# Shaping a nanobody against a RelE/ParE family toxin

A tyrosine stands among acidic side chains on a helix of the target, a type II toxin-antitoxin system RelE/ParE family toxin from the Terrabacteria group. The site also takes in a strand and nearby loops, and the binder is a 116-residue nanobody. All structures and binding outcomes here are computed predictions, not measurements.

Target sequence: MDKTYNLDILPPAQAELEEIARVHMALSGVQSARRITDKIYDAMEQLMCFPLSGPPIRDDLLSAAGYRYILASKYLIIYRLLGDTIVIYHIAHGATDYPKLLKTSFFE

Starting binder: QLQLVESGGGLVQAGGSLRLSCTASGSSLMMGWFRQGPGKEREFVAVISRSGRNAYYVDSVKGRFTISRDNAKNTLYLQMNSLKSEDTAVYYCAARVSFTRPYDYWGKGTRVTVSS

Structure prediction before any mutation:
């Protein structure tokens, strides 16, 4: 761990995190919302220490562009390492169509 | 401004133990311990996540040092066991308040001397 990395949570990912917390609050209360939020932040902080610890995304074009993911509970955190910054593009439920989600926001 | 104050340093025999503390004036994101030995550059020792659940260590201290934090007291700890002479250094507490910038806040350090 010779290098310190930064974390940049893009606006779509920030909105997704807020919605995840809101859903957990509504279904299971404040402790559930805090627990899932902590798990997601812990996973993103792991990337700041181990930026390549997430496997490449399972899409040939996006993988070639450097997109990776890591899991927190049932959610995938989709990111790239750009320079010394971990850029978080999406935080999505495991059933989400990640290639479509990324291509909609990236290639629009 | 976040202020950090370390304590718990001192002189200890090789094989002994020390516990360092760092009290922060407010909340922070990730926190860590760094050290600077005589004639050496400052090096990473351990870092702990905002939640306190995940900790990461430089290989030379794994199994001997334990980082922890008490967020209710805004306090960071380093339990140092099985100390070696190469652990002799000034130990610095550091904190991040932003994910987009490196550690911006540092304590003045506490000296640890490990004698043979």
């Amino acid at each position: 761990m010779d290098k310190t990395y930064n974390l940049d949570i893009l606006p779509p990912a920030q909105a997704e995190l807020e919605e995840i917390a809101r859903v957990h609050m509504a279904l299971s209360g404040v402790q559930s919302a805090r627990r899932i939020t902590d798990k997601i932040y812990d996973a993103m902080e792991q990337l700041m220490c181990f930026p390549l610890s997430g496997p490449p995304i399972r899409d040939d074009l996006l993988s070639a562009a450097g997109y990776r993911y890591i899991l927190a509970s049932k959610y995938l955190i989709i990111y790239r390492l750009l320079g010394d910054t971990i850029v978080i593009y999406h935080i999505a439920h495991g059933a989400t169509d990640y290639p479509k989600l990324l291509k909609t926001s990236f290639f629009e | 401004q976040l202020q950090l104050v370390e304590s718990g340093g001192g002189l200890v025999q090789a094989g002994g133990s020390l516990r360092l503390s760092c009290t922060a004036s407010g909340s922070s994101l990730m926190m860590g311990w760094f050290r600077q030995g005589p004639g050496k550059e400052r090096e990473f020792v351990a870092v702990i996540s905002r939640s306190g659940r995940n900790a990461y260590y430089v290989d030379s201290v794994k199994g001997r040092f334990t980082i922890s934090r008490d967020n209710a007291k805004n306090t960071l700890y380093l339990q140092m066991n099985s100390l070696k002479s190469e652990d002799t250094a000034v130990y610095y507490c550091a904190a991040r308040v932003s994910f987009t910038r490196p550690y911006d806040y540092w304590g003045k350090g506490t000296r640890v001397t490990v004698s043979s």

Numbering runs sequentially along each chain and follows no antibody scheme. Each candidate is made from, and compared with, the parent sequence, meaning the best design so far.

## The helix face

True or false: M30R is predicted to cost the binder some of its binding. True, the model loses binding. Binder Met30, in CDR1, rests against target Glu45 and Met48. Arginine might seem a natural partner for the glutamate, but this candidate cannot be placed reliably on the target.

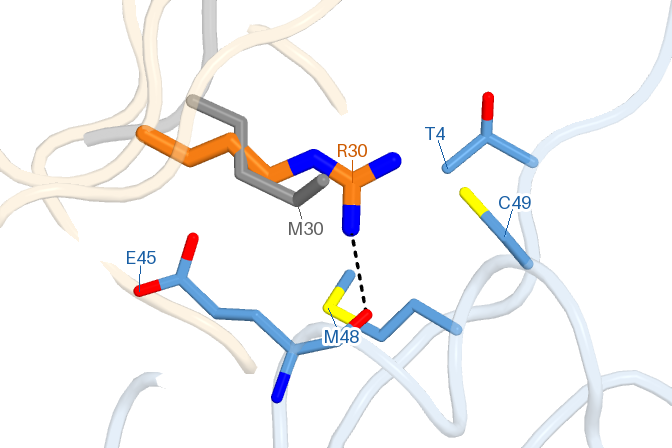
M30R near target Glu45 and Met48, with the old side chain gray, the new one orange and target residues blue. Only one of the repeated predictions is pictured each time, with dashes for its possible hydrogen bonds; the description keeps to bonds found in a majority of the models.

Is M30H expected to increase affinity for the target? No, a decrease is expected. Histidine also leaves the binder's placement uncertain. With both polar replacements faring worse, the patch at target Glu45 and Met48 probably prefers a flexible, nonpolar partner. Binder Met30 stays.

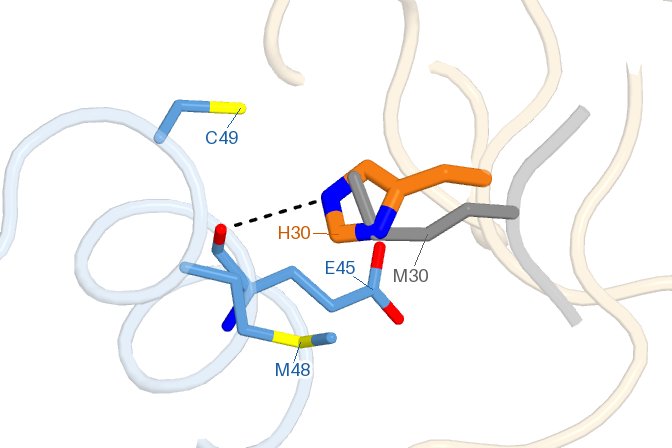
M30H beside target Glu45, Met48 and Cys49.

In the model, does F99W tighten or loosen the complex? It tightens it. Binder Phe99, in CDR3, forms a backbone-to-backbone hydrogen bond with target Leu7 and nestles among Leu7, Tyr41, Glu45 and Met48. Tryptophan keeps all these contacts, and its larger ring system plausibly fills the space between strand and helix better. F99W joins the parent sequence.

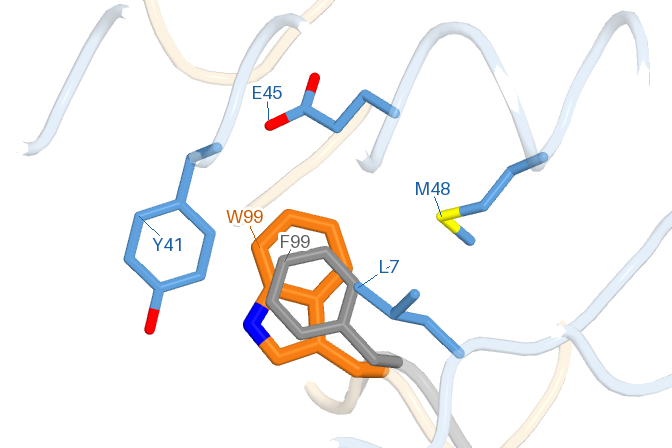
F99W among target Leu7, Tyr41, Glu45 and Met48.

Is the candidate with S49K and R101L worth synthesizing for tighter binding? No, it is predicted to bind far worse. Binder Ser49, in CDR2, grazes target Asp42 and Glu45, while binder Arg101 brushes target Asn6. The candidate gives no dependable structure of the complex. Lysine may crowd the helix, but neither substitution can be blamed alone, and both are dropped.

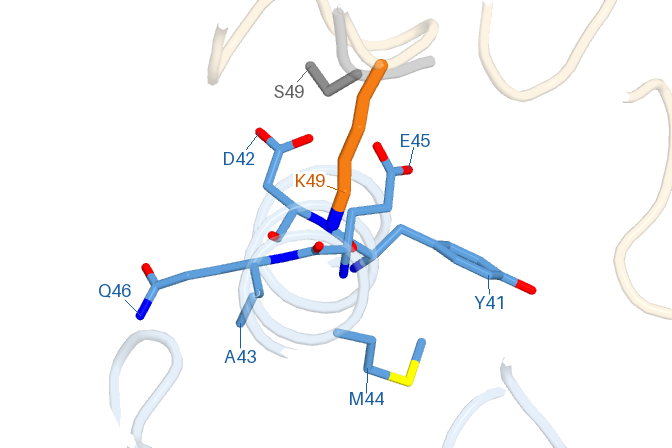
S49K laid onto the parent sequence's pose, beside target Tyr41 through Gln46.

## The strand and the N-terminal loop

True or false: T100L would weaken the modelled binding. False, it gains binding. Binder Thr100 only skims target Asn6, Leu7 and Asp8. Leucine lies against Asp8 and makes a backbone hydrogen bond to Asn6, so a longer nonpolar side chain may help seat CDR3 along the strand. T100L is carried forward.

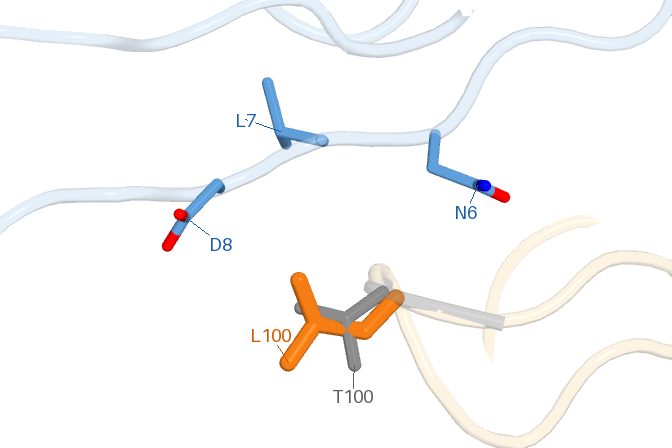
T100L along target Asn6, Leu7 and Asp8.

Is L100S expected to raise affinity? No, affinity is expected to fall. Serine gives up the hydrogen bond to target Asn6 and the packing against Asp8, keeping only glancing contact with Asn6 and Leu7. Binder Val47 also loses its packing with target Met1. Serine seems too small or polar here, and binder Leu100 remains.

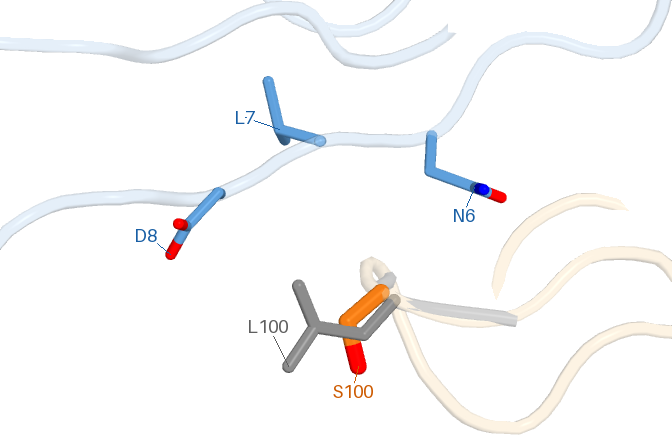
L100S along target Asn6, Leu7 and Asp8.

Does Y103F tighten or loosen the computed complex? It tightens it. Binder Tyr103, at the end of CDR3, has no lasting target contact, whereas phenylalanine settles against target Thr4. Binder Arg96 gains a hydrogen bond to that threonine and packing with target Met48, although binder Val47 loses packing with target Met1. Removing the hydroxyl may let the loop sit closer. Y103F is kept.

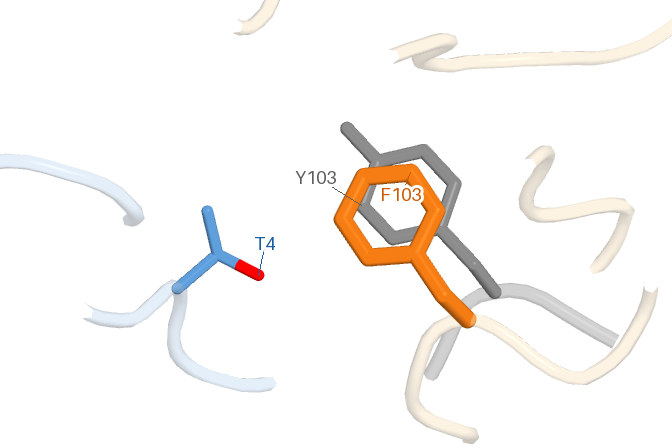
Y103F next to target Thr4.

## The helix end and the strand

Is the Y56W candidate worth making if the goal is tighter binding? Probably not, as predicted binding looks unchanged. Binder Tyr56, just past CDR2, touches target Met1, Gln46, Cys49 and Phe50. Tryptophan trades Met1 for target Glu45, and binder Phe44 also loses its hold on Met1. Gains and losses may cancel, and the parent sequence keeps tyrosine.

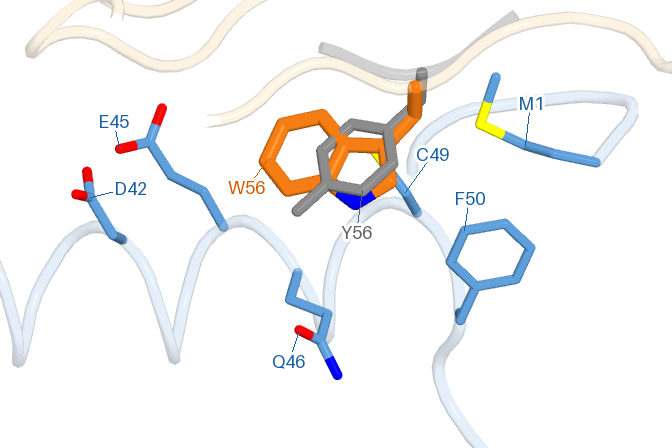
Y56W with target Met1, Glu45, Gln46, Cys49 and Phe50.

True or false: L100Y is predicted to give up some binding. True, modelled binding declines. Tyrosine leans on target Leu7 and Asp8 but lacks leucine's backbone hydrogen bond to target Asn6. The bulky ring may push the binder's backbone out of position, and it is not adopted.

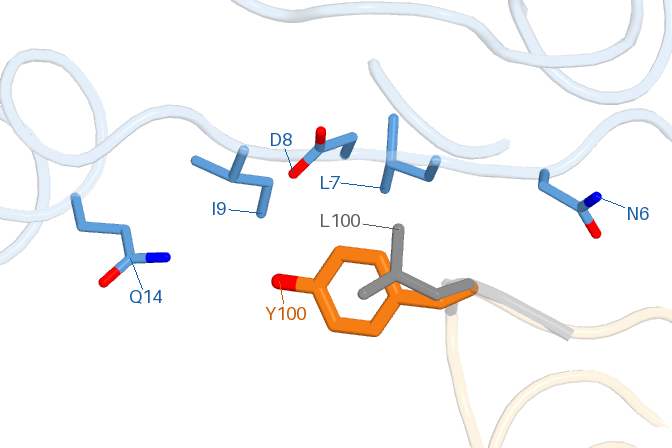
L100Y near target Asn6, Leu7, Asp8, Ile9 and Gln14.

Is L100I expected to increase affinity? No, no change is expected. Isoleucine reproduces both the backbone hydrogen bond to target Asn6 and the contact with Asp8. This suggests that size and nonpolar character matter more than where the side chain branches. Leucine stays.

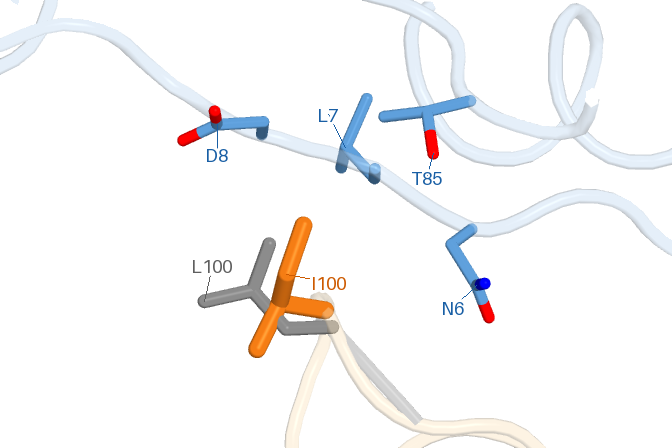
L100I near target Asn6, Leu7, Asp8 and Thr85.

In the model, does Y56L tighten or loosen the complex? It loosens it greatly. Leucine still meets target Cys49 and Phe50 but loses tyrosine's contacts with Met1 and Gln46, and binder Phe44 also parts from target Met1. Spanning this patch appears to take a broad aromatic ring. The substitution is discarded.

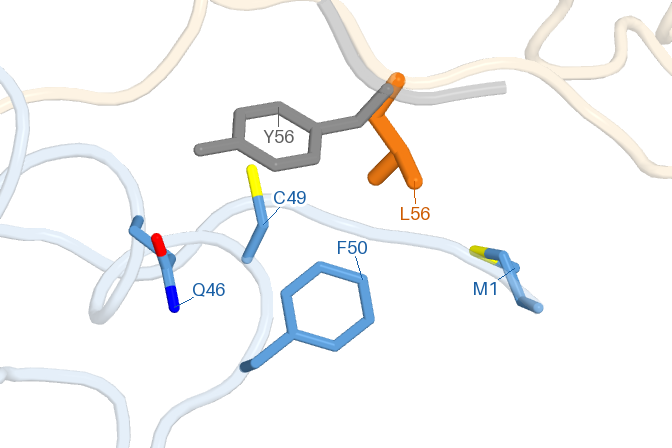
Y56L with target Met1, Gln46, Cys49 and Phe50.

## Along the helix and its borders

Would the N54V candidate repay synthesis with tighter binding? Probably not, since computed binding is about the same. Binder Asn54, in CDR2, scarcely reaches target Asp42, while valine sits against it. That added contact brings no clear benefit here, so the parent sequence is unchanged.

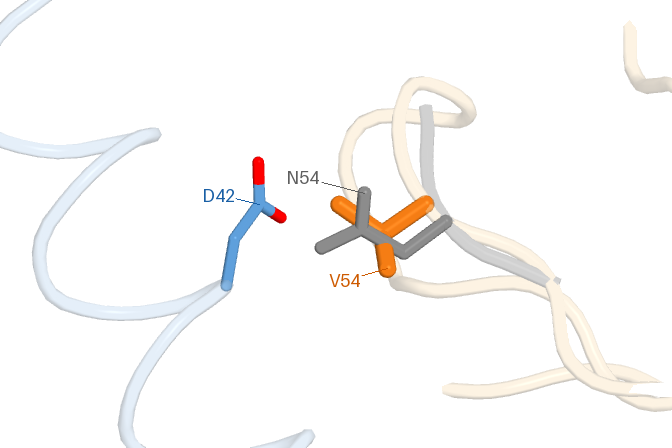
N54V beside target Asp42.

True or false: V47A would cost the binder some predicted affinity. True, a loss is predicted. Binder Val47, just before CDR2, lightly touches target Met1, Thr4 and Cys49, whereas alanine makes no consistent target contact. Valine may fill space or brace neighboring binder side chains, and it is retained.

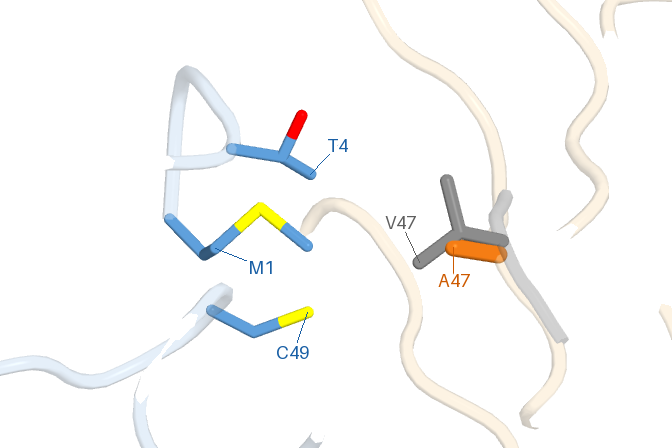
V47A near target Met1, Thr4 and Cys49.

Is W99M expected to strengthen binding? No, a large decrease is expected. Methionine preserves the backbone hydrogen bond with target Leu7 and the packing against Leu7 and Tyr41, but loses Glu45 and Met48. A narrow chain apparently cannot cover the surface that either aromatic residue reaches. Binder Trp99 stays.

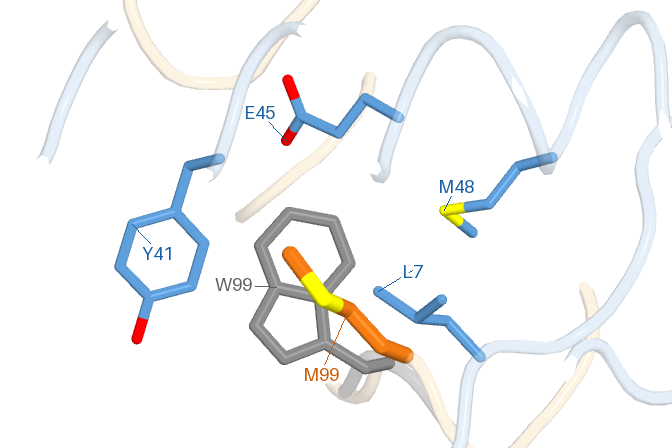
W99M among target Leu7, Tyr41, Glu45 and Met48.

Do S49G and P102I together tighten or loosen the modelled complex? They loosen it greatly. Glycine loses serine's faint contact with target Asp42 and still grazes Glu45. Isoleucine makes a backbone hydrogen bond to target Asn6, which proline only brushes, and binder Asn54 gains a hydrogen bond to the backbone of target Asp42.

These contacts do not explain the result. Both substitutions could make their loops more flexible, but their effects cannot be separated. Neither is kept.

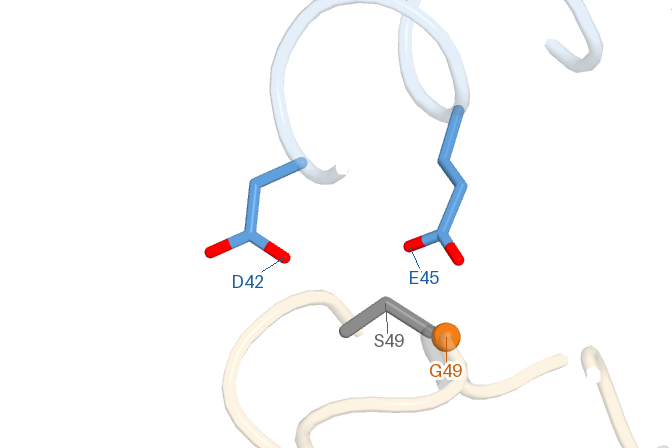
S49G beside target Asp42 and Glu45.

Is a candidate combining N54V and Y56W worth synthesizing for tighter binding? Yes, likely so, as it is predicted to bind better. Valine turns asparagine's light touch on target Asp42 into packing. Tryptophan exchanges target Met1 for Glu45 while keeping Gln46, Cys49 and Phe50. Each substitution is about neutral alone, so the gain belongs to the pair, perhaps because they settle against the helix together. Both are carried forward.

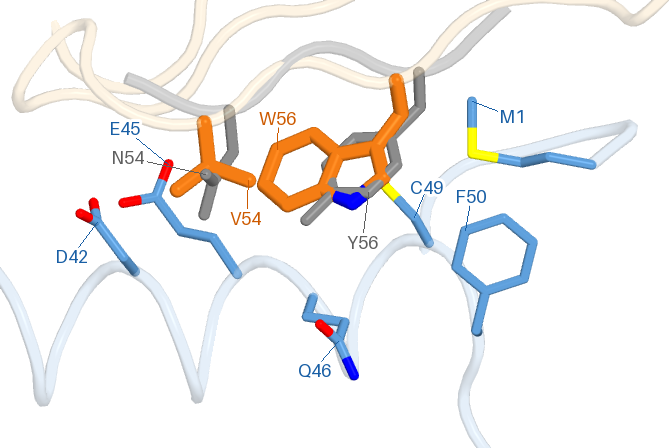
N54V and Y56W with target Met1, Asp42, Glu45, Gln46, Cys49 and Phe50.

## The whole interface

The best design carries N54V, Y56W, F99W, T100L and Y103F. It is predicted to bind far better than the starting binder, and its interface is modelled with confidence.

Final sequence: QLQLVESGGGLVQAGGSLRLSCTASGSSLMMGWFRQGPGKEREFVAVISRSGRVAWYVDSVKGRFTISRDNAKNTLYLQMNSLKSEDTAVYYCAARVSWLRPFDYWGKGTRVTVSS

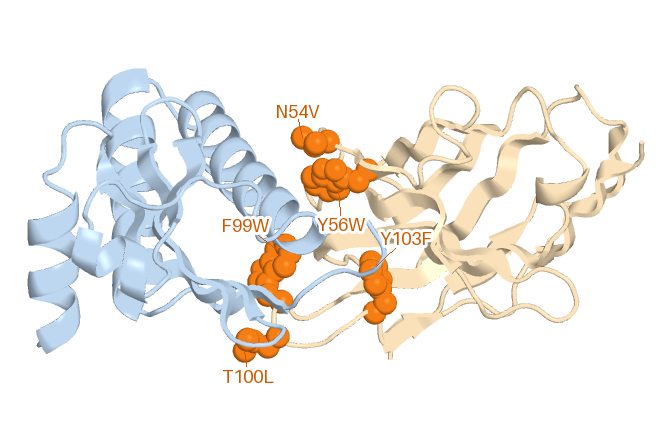
The final complex, with the target pale blue, the binder pale orange and side chains that differ from the start as orange spheres.

In CDR3, the predictions favor a large aromatic residue at binder position 99, with tryptophan the best tried, bridging target Leu7 and the helix at Tyr41, Glu45 and Met48. They favor leucine or isoleucine at binder position 100, against target Asp8, and phenylalanine at 103, against target Thr4. Along the helix they favor binder Met30 and an aromatic ring at 56, best as tryptophan paired with Val54.

Polar contacts surround this packing in the final model. Binder Ser49 and Ser51 hydrogen bond to target Asp42, binder Arg50 and Arg53 form salt bridges with target Asp38, and binder Arg96 hydrogen bonds to target Thr4, Asn6 and the Tyr5 backbone. Binder Arg53 also lies near the like charge of target Arg35. None of these binder positions is varied alone, so their individual importance is uncertain.

On the binder, the predictions argue against arginine or histidine at 30, alanine at 47, leucine at 56, methionine at 99, and serine or tyrosine at 100. They also disfavor S49K paired with R101L, and S49G paired with P102I.